A phenylalanine sits in the loop at the very start of the target, a toxin from Sphingomonadales. The starting nanobody gathers several side chains around this ring and also reaches across the neighbouring helices.

Target sequence: MSFKGQNVDLTLAVEEDLAEIWRYSFDRWGIKKADSYFDNLVACCEKIGDCGVRSKATEGLPLGVEVMRCQEHYIFFMPDDRSIILAILHGSMDMLHHVKDRL

Starting nanobody: QVQLQESGGGLVQAGGSLRLSCAASEHPIPKMNLGWFRQAPGKEREFVAAISSRGGKTYYADSVKGRFTISRDNAKRTQYLQMSSLKPEDTAVYYCAASFMVANPTDEESYKYWGQGTQVTVSS

This is the structural model for those sequences.
């Protein structure tokens, strides 16, 4: 299996989002569930890059920012030839505030 | 924050072997795509080898194909670069690099985490 996500870019901040989600999941539910949940998040990011995903232009988001739900998290991104992932946030967070902090 | 640390560098005679290791400060190293880059004095950093997080697909620079092998041991949560048939032109600082998503394995801009580097010196 080759590398994927050739049309999507993660910032260091998003790389840290993924690391924190994995660690939280590992501490709570163990390695098997943490790995599975993590793999699904990465797969969602890859689909954003493939331009084949359903996305929402949600009211209240900054111009050019879209959102995709993935499990209990929401992936915020800016579509482009190489889409930029801005944040991966749990649905219980103040998501708009965090997204604006990343712009 | 994930931090990477290389080990296993040193001085070796031409024709010899070394094994470099890369460890992460956090547990998710098996989920990371891993790369090795090197920088010789006065040269730009160049790609050496990469291994994908899923499927274990490997990539090598032409200059090291057949001599270097990148691998990972998920049980030990460690990755390795086995270097054999070493040549003086392999002398460089070797860097471990990682990211959860890597668009182009040969492009250093695709990797967000970097180690401090380990010196490899191959004497004639």
């Amino acid at each position: 299996m080759s590398f994927k996500g050739q049309n999507v870019d993660l910032t260091l901040a998003v790389e840290e989002d993924l690391a924190e989600i994995w660690r939280y999941s590992f501490d709570r539910w163990g390695i098997k569930k943490a790995d599975s949940y993590f793999d699904n998040l990465v797969a969602c990011c890859e689909k954003i890059g493939d331009c084949g995903v359903r996305s929402k232009a949600t009211e209240g988001l900054p111009l050019g920012v879209e959102v995709m739900r993935c499990q209990e998290h929401y992936i915020f991104f800016m579509p482009d030839d190489r889409s930029i992932i801005l944040a991966i946030l749990h649905g219980s967070m103040d998501m708009l505030h965090h997204v604006k902090d990343r712009l | 924050q994930v931090q990477l640390q290389e080990s296993g560098g040193g001085l070796v005679q031409a024709g010899g072997s070394l094994r470099l290791s890369c460890a992460a400060s956090e547990h998710p190293i098996p989920k990371m795509n891993l790369g090795w880059f090197r920088q010789a004095p006065g040269k730009e950093r160049e790609f050496v080898a990469a291994i994908s997080s899923r499927g274990g697909k490997t990539y090598y620079a032409d200059s090291v194909k057949g001599r270097f092998t990148i691998s990972r041991d998920n049980a030990k949560r460690t990755q390795y670069l086995q270097m054999s048939s070493l040549k003086p032109e392999d002398t460089a600082v070797y860097y471990c690099a990682a990211s959860f998503m890597v668009a182009n394995p040969t492009d250093e801009e695709s990797y967000k985490y970097w180690g401090q580097g380990t010196q490899v010196t191959v004497s004639s």

All structures and binding effects here are computed predictions, with no experimental measurements behind them. Numbering runs sequentially along each chain, without an antibody numbering scheme. Every mutation is in the nanobody, and each mutant is built on and compared with the incumbent, the best design so far.

## Mutant 1

Do K31R and M101S make the nanobody a weaker predicted binder?

Prediction: Yes, weaker, so the incumbent stays. In CDR3, M101 lies against target G5, V8, L10, V42, C45 and E46. Serine keeps only L10 and the backbone hydrogen bond to E15, probably leaving a greasy pocket underfilled. In CDR1, arginine keeps the salt bridge to target D39 and adds one to D35, but loses F38.

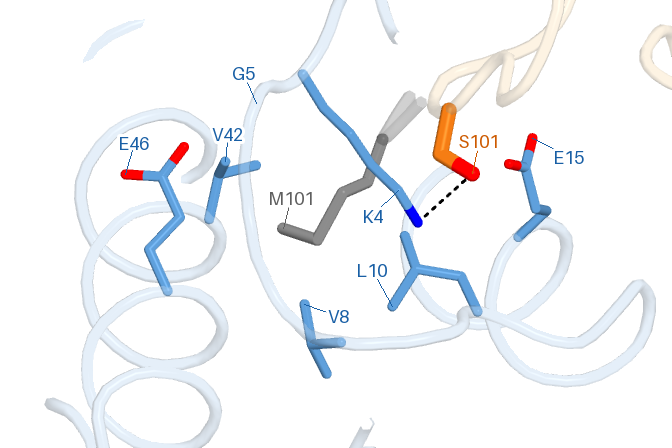
M101S near target V8, L10 and V42, with the old side chain gray, the new one orange and target residues blue. Here and below, any dashes link polar atoms that lie close in one sampled model; only those that persist from model to model count as bonds in the text.

## Mutant 2

Is predicted binding better after N33I and M101A, or not?

Prediction: Not. It is far worse, and both are discarded. No reliable pose emerges, so new contacts are unknown. CDR1's N33 touches target F3 in the incumbent, while alanine at 101 removes most of a well-packed side chain. Either change could be responsible.

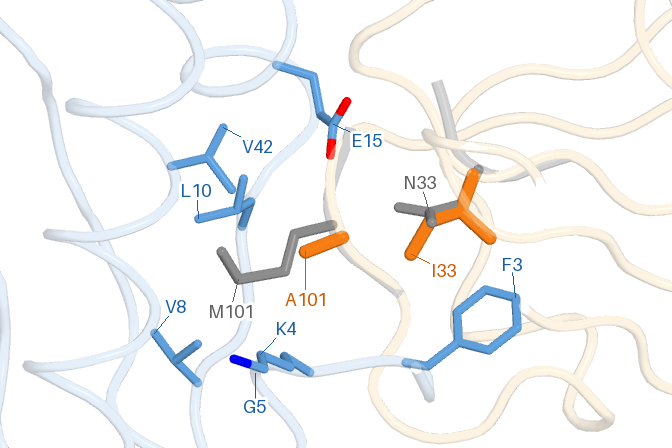
M101A and N33I laid onto the earlier pose, near target F3, V8 and L10.

## Mutant 3

In what direction, if any, do K31F and A103H move predicted binding?

Prediction: Sharply downward, leaving the incumbent in place. The model cannot settle on a bound arrangement. Phenylalanine cannot reproduce K31's salt bridge to target D39, and histidine may crowd the spot where CDR3's small A103 meets target Q6.

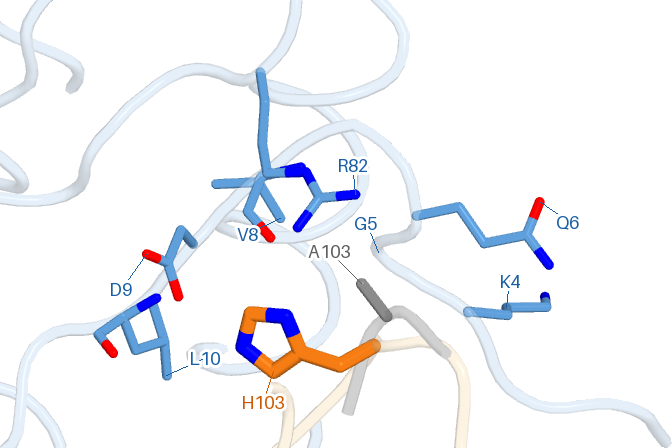
A103H laid onto the earlier pose, near target G5, Q6 and V8.

## Mutant 4

Is predicted binding increased, decreased or unchanged by N33V and I51R?

Prediction: Decreased, and neither is kept. Valine gives up N33's contact with target F3, and arginine loses the faint touch that CDR2's I51 makes there. The nanobody's V102 also leaves F3, suggesting a looser fit around the ring.

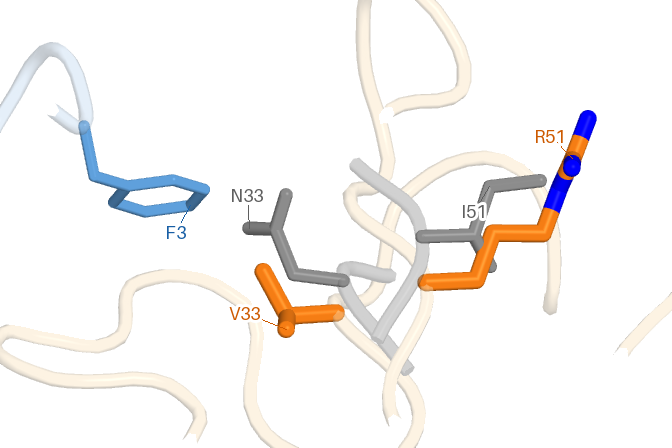
N33V and I51R beside target F3.

## Mutant 5

Do Y59W and V102D weaken predicted binding?

Prediction: Yes, greatly, so the incumbent holds. Y59 in CDR2 and V102 in CDR3 both rest against target F3. The mutant has no trustworthy pose, but a bulkier ring might not fit there, and a carboxylate is a poor partner for a hydrophobic side chain.

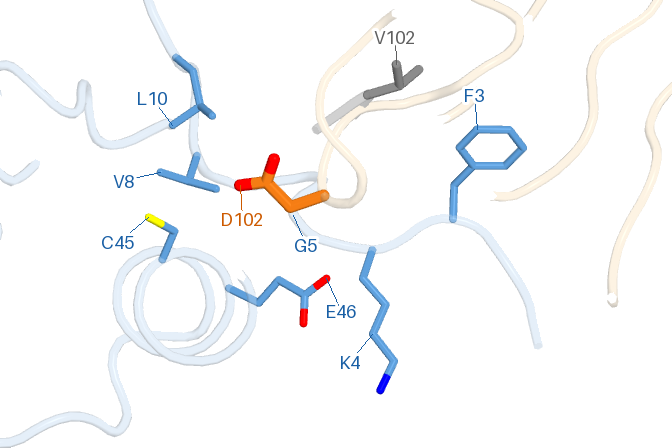
V102D laid onto the earlier pose, near target F3, K4 and G5.

## Mutant 6

Is binding predicted to be better after M101N and Y113V?

Prediction: No, much worse, and both are dropped. No dependable complex is found. Asparagine puts a polar group in methionine's largely hydrophobic pocket. Valine removes the CDR3 tyrosine that covers target L12, E15 and E16 and hydrogen bonds to E16. Both losses could matter.

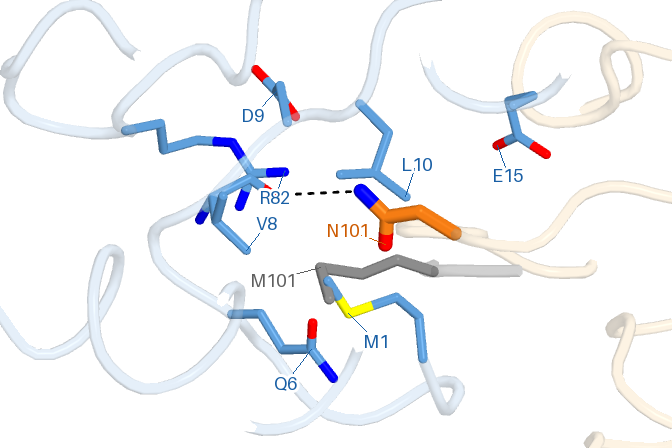
M101N near target V8, L10 and E15.

## Mutant 7

Which way, if any, do I51R and V102P move predicted binding?

Prediction: Neither way; it stays about level, and the incumbent remains. Both positions lose touch with target F3, as do the nanobody's N33 and S52. Hydrogen bonds appear from its S99 to target E15 and from K112 to the backbone of target L10, perhaps compensating.

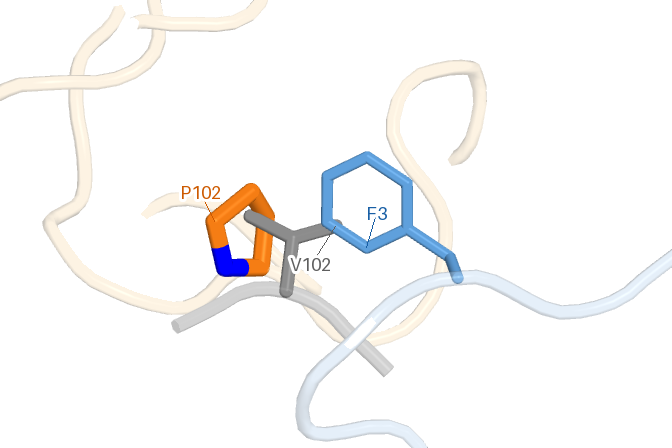
V102P beside target F3.

## Mutant 8

How would you classify the predicted effect of K31R and M101L on binding?

Prediction: Increased, and this mutant becomes the incumbent. R31 bridges to target D35 and D39. Leucine meets target V8, L10 and E46, a smaller footprint than methionine's and without its backbone bond to E15. In CDR1, P28 gains target F26 and P30 gains W22 and F38, while H27 leaves W22.

Mutant 1 also carries K31R, so leucine is clearly favored over serine, plausibly for being hydrophobic. Its merit against methionine is not isolated.

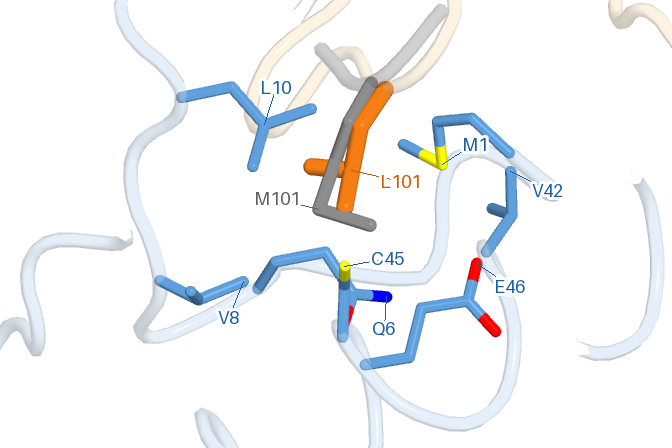
M101L near target V8, L10 and E46.

## Mutant 9

Do N33Y and K112D make this a weaker predicted binder?

Prediction: Yes, far weaker, so neither is retained. No pose is convincing. CDR3's K112 pairs with target D9 and lies against E15, so aspartate there would likely be repelled. N33 has no stable contact in this incumbent, though tyrosine's bulk could still interfere.

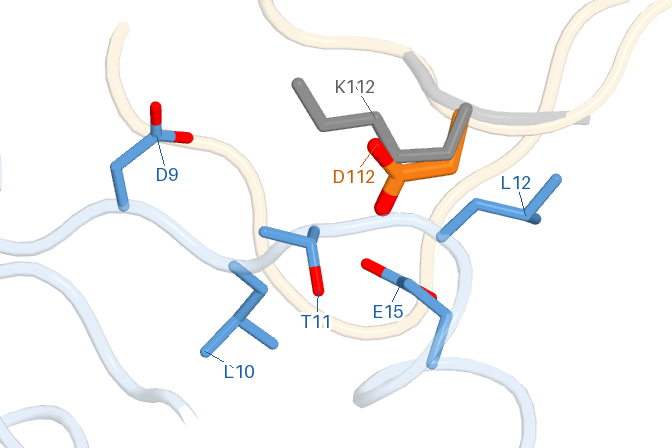
K112D laid onto the earlier pose, near target D9 and E15.

## Mutant 10

Is predicted binding better after L101W and E109D, or not?

Prediction: Not. It is worse, and the incumbent stands. Tryptophan adds target Q6, V42 and C45, plus hydrogen bonds to E15 and the backbone of V8. Position 109 in CDR3 stays clear of the target. However, K112 loses its bridge to target D9 and P28 leaves target F26. The large ring may gain local contacts at the expense of the wider fit.

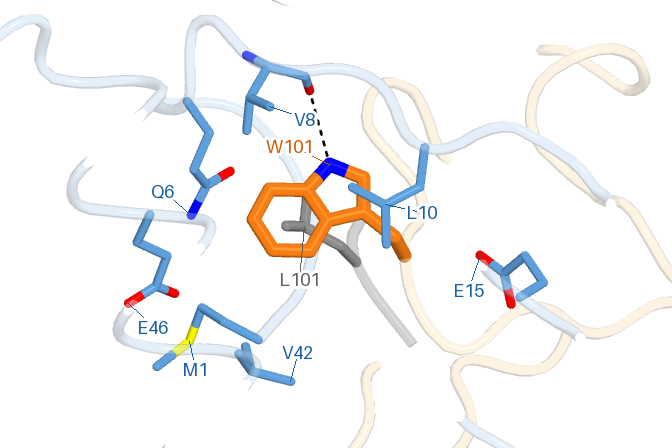
L101W near target Q6, V8, L10 and V42.

## Mutant 11

In what direction, if any, do L34V and T106D move predicted binding?

Prediction: Upward, giving a new incumbent. Where CDR3's T106 has no lasting contact, aspartate nestles against target S2 and F3 and hydrogen bonds to the F3 backbone. Framework F47 joins in at F3, and A103 forms backbone hydrogen bonds with target G5 and Q6.

A short carboxylate suits an exposed backbone NH and may steady this loop. CDR1's position 34 makes no steady contact before or after, but could contribute indirectly.

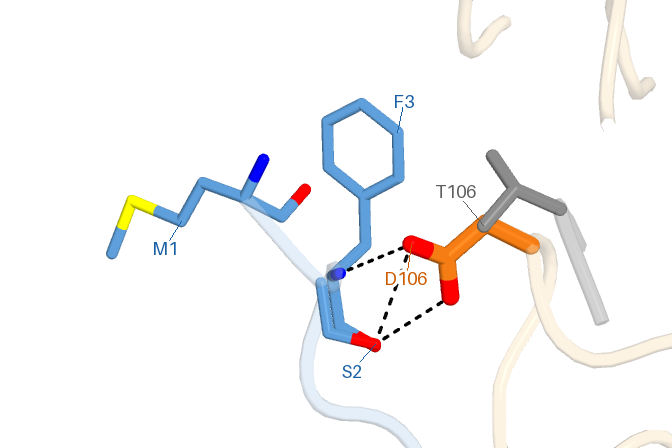
T106D beside target M1, S2 and F3.

## Mutant 12

Is predicted binding increased, decreased or unchanged by F100Y and K112D?

Prediction: Greatly decreased, so both are set aside. Tyrosine keeps CDR3's hold on target E15, L18 and F38 but loses A19. D112 forfeits the bridge to target D9 and brings its negative charge close to E15, and the nanobody's S99 loses its bond to E15. Repulsion is a likely factor, consistent with mutant 9.

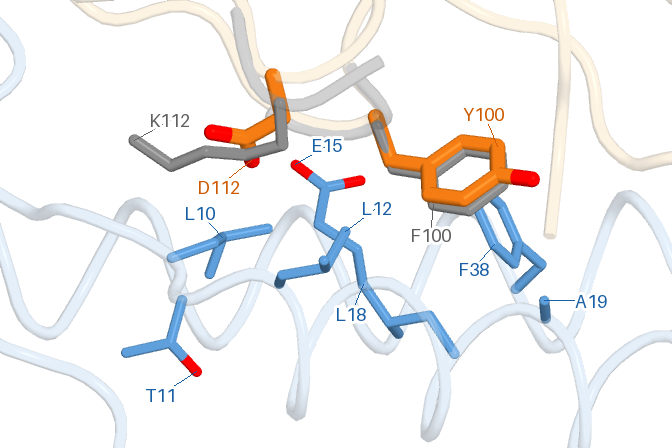
F100Y and K112D near target E15, L18, A19 and F38.

## Mutant 13

Do Y59M and F100N weaken predicted binding?

Prediction: Yes, and the incumbent is unchanged. Methionine loses Y59's contact with target F3, and F47 comes away too, though the nanobody's A50 and S52 move in. Asparagine adds a hydrogen bond to target E15 but loses A19. That bond apparently cannot repay the removal of aromatic rings from hydrophobic surfaces.

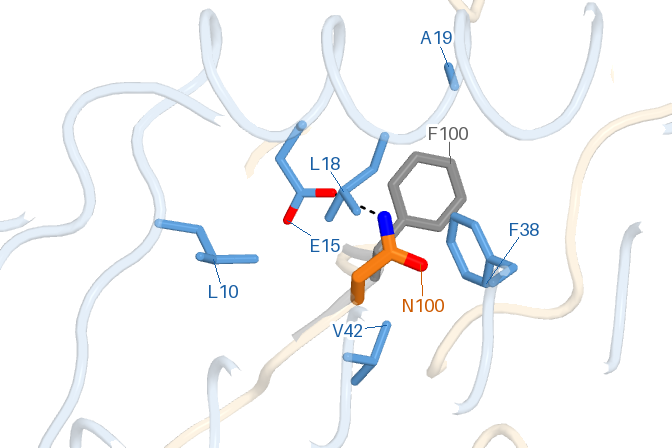
F100N near target E15, L18, A19 and F38.

## Mutant 14

Is binding predicted to be better after P28S and K112R?

Prediction: No, worse, so neither carries forward. Serine only grazes target W22 and F26, where proline sits snugly. Arginine trades the bridge with target D9 for one with E15 and bonds to the L10 backbone, while S99 and F100 lose their hydrogen bonds to E15. Keeping the charge may not preserve the geometry, though P28S could also explain the decline.

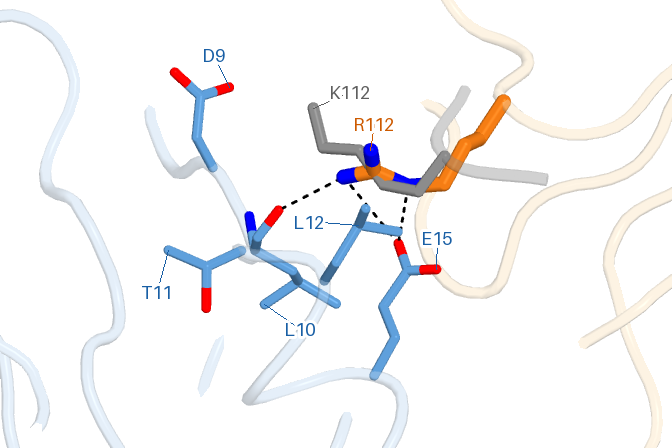
K112R near target D9, L10 and E15.

## Mutant 15

Which way, if any, do P30M and D106Q move predicted binding?

Prediction: Steeply downward, and the incumbent stays. The pose shifts. Methionine loses proline's contacts with target W22 and F38, and glutamine loses aspartate's grip on target S2 and F3. Framework R77 also parts from target D35. Longer, flexible side chains seem poor substitutes at these separate anchor points.

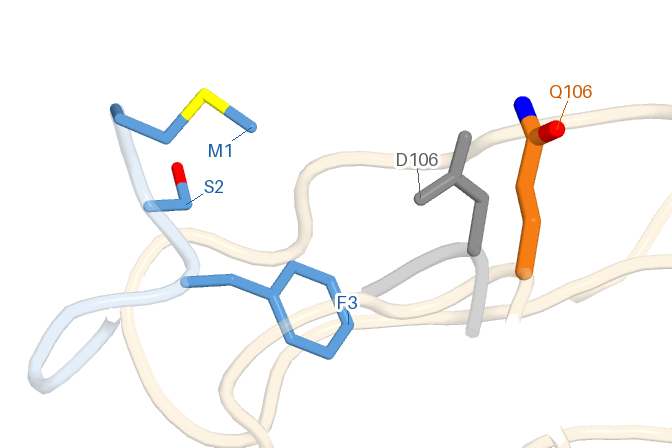
D106Q beside target M1, S2 and F3.

## Mutant 16

How would you classify the predicted effect of P30T and D106Y on binding?

Prediction: Decreased, and both are left behind. Threonine does not hold target W22 or F38, although the nanobody's H27 returns to W22. Tyrosine still touches target F3 but lacks the bond to its backbone, suggesting that packing alone may not replace aspartate.

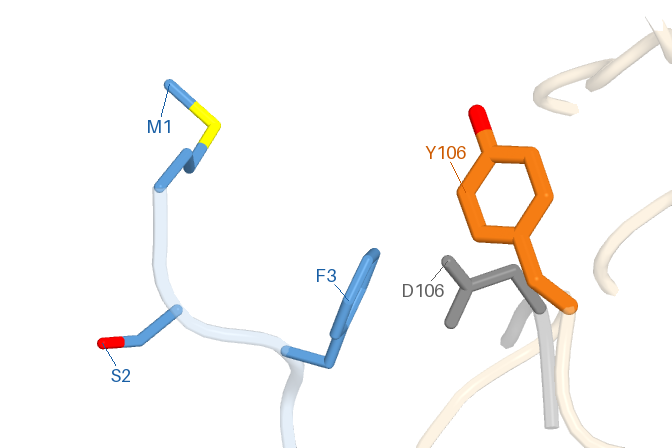
D106Y beside target M1, S2 and F3.

## Mutant 17

Do P30R and D106A make the nanobody a weaker predicted binder?

Prediction: Yes, much weaker, so the incumbent holds. Arginine abandons target W22 and F38 for I31 and a salt bridge to D35. The nanobody's R77 loses those same partners, so the new bridge looks like a mere swap. Alanine makes no steady contact with the target's opening loop.

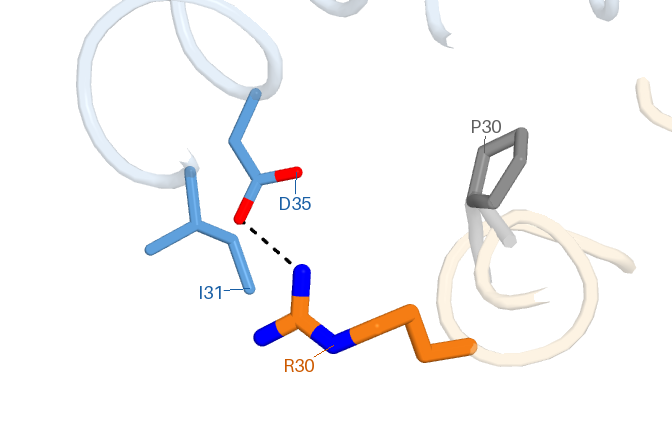
P30R near target I31 and D35, with the old binder laid onto the new pose.

## Mutant 18

Is predicted binding better after R31K and D106A, or not?

Prediction: Not. It is worse, and neither is adopted. Lysine keeps the bridge to target D39 and regains F38 but loses the bridge to D35. Alanine touches target F3 without bonding to its backbone. The drop is smaller than in mutant 17, which shares D106A, suggesting that P30R costs more than R31K.

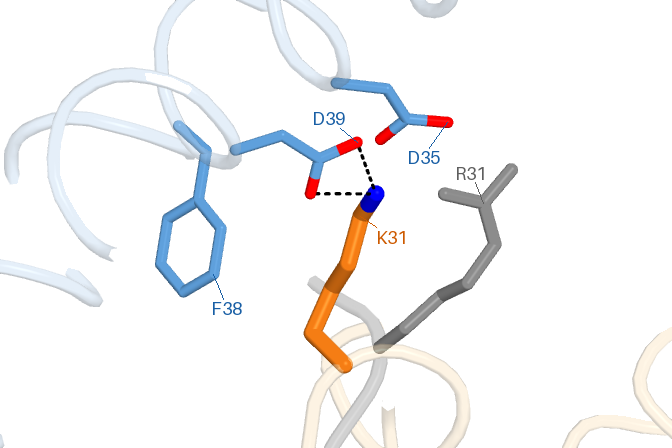
R31K near target D35, F38 and D39.

## What the target wants

The best design overall is mutant 11, which carries K31R, L34V, M101L and T106D. It is predicted to bind better than the start, and its modelled interface is moderately confident.

Final nanobody: QVQLQESGGGLVQAGGSLRLSCAASEHPIPRMNVGWFRQAPGKEREFVAAISSRGGKTYYADSVKGRFTISRDNAKRTQYLQMSSLKPEDTAVYYCAASFLVANPDDEESYKYWGQGTQVTVSS

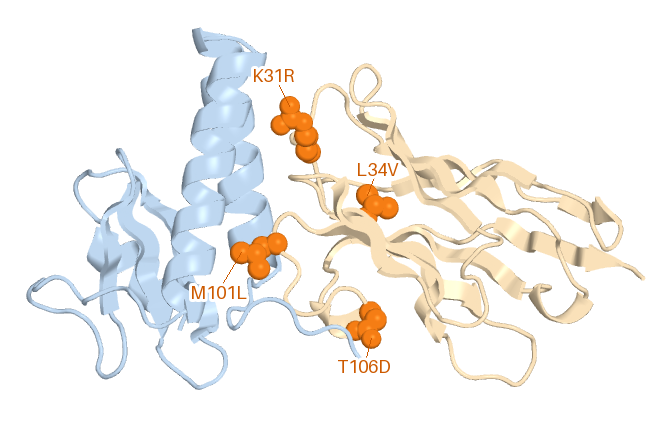
The final complex, with the target pale blue, the nanobody pale orange and side chains that differ from the start as orange spheres.

Because the mutations come in pairs, most single-position preferences are inferences. Around target F3, the predictions favor a surround of F47, Y59 and P105, with aspartate at 106 bonding to the target backbone and a small A103 alongside target G5 and Q6. Near target V8 and L10, they favor a medium hydrophobic residue at 101, such as leucine.

Along the helices, they favor F100 against target L18, A19 and F38, Y113 against L12, E15 and E16, and prolines at 28 and 30 against the aromatic patch of W22, F26 and F38. The target's acids call for positive partners: K112 for D9, and R31, supported by R54 and R77, for D35 and D39.

The predictions disfavor small, polar or very bulky residues at 101, a negative charge at 112, and replacing P30 or D106. They also warn against a new contact that comes at the cost of established ones.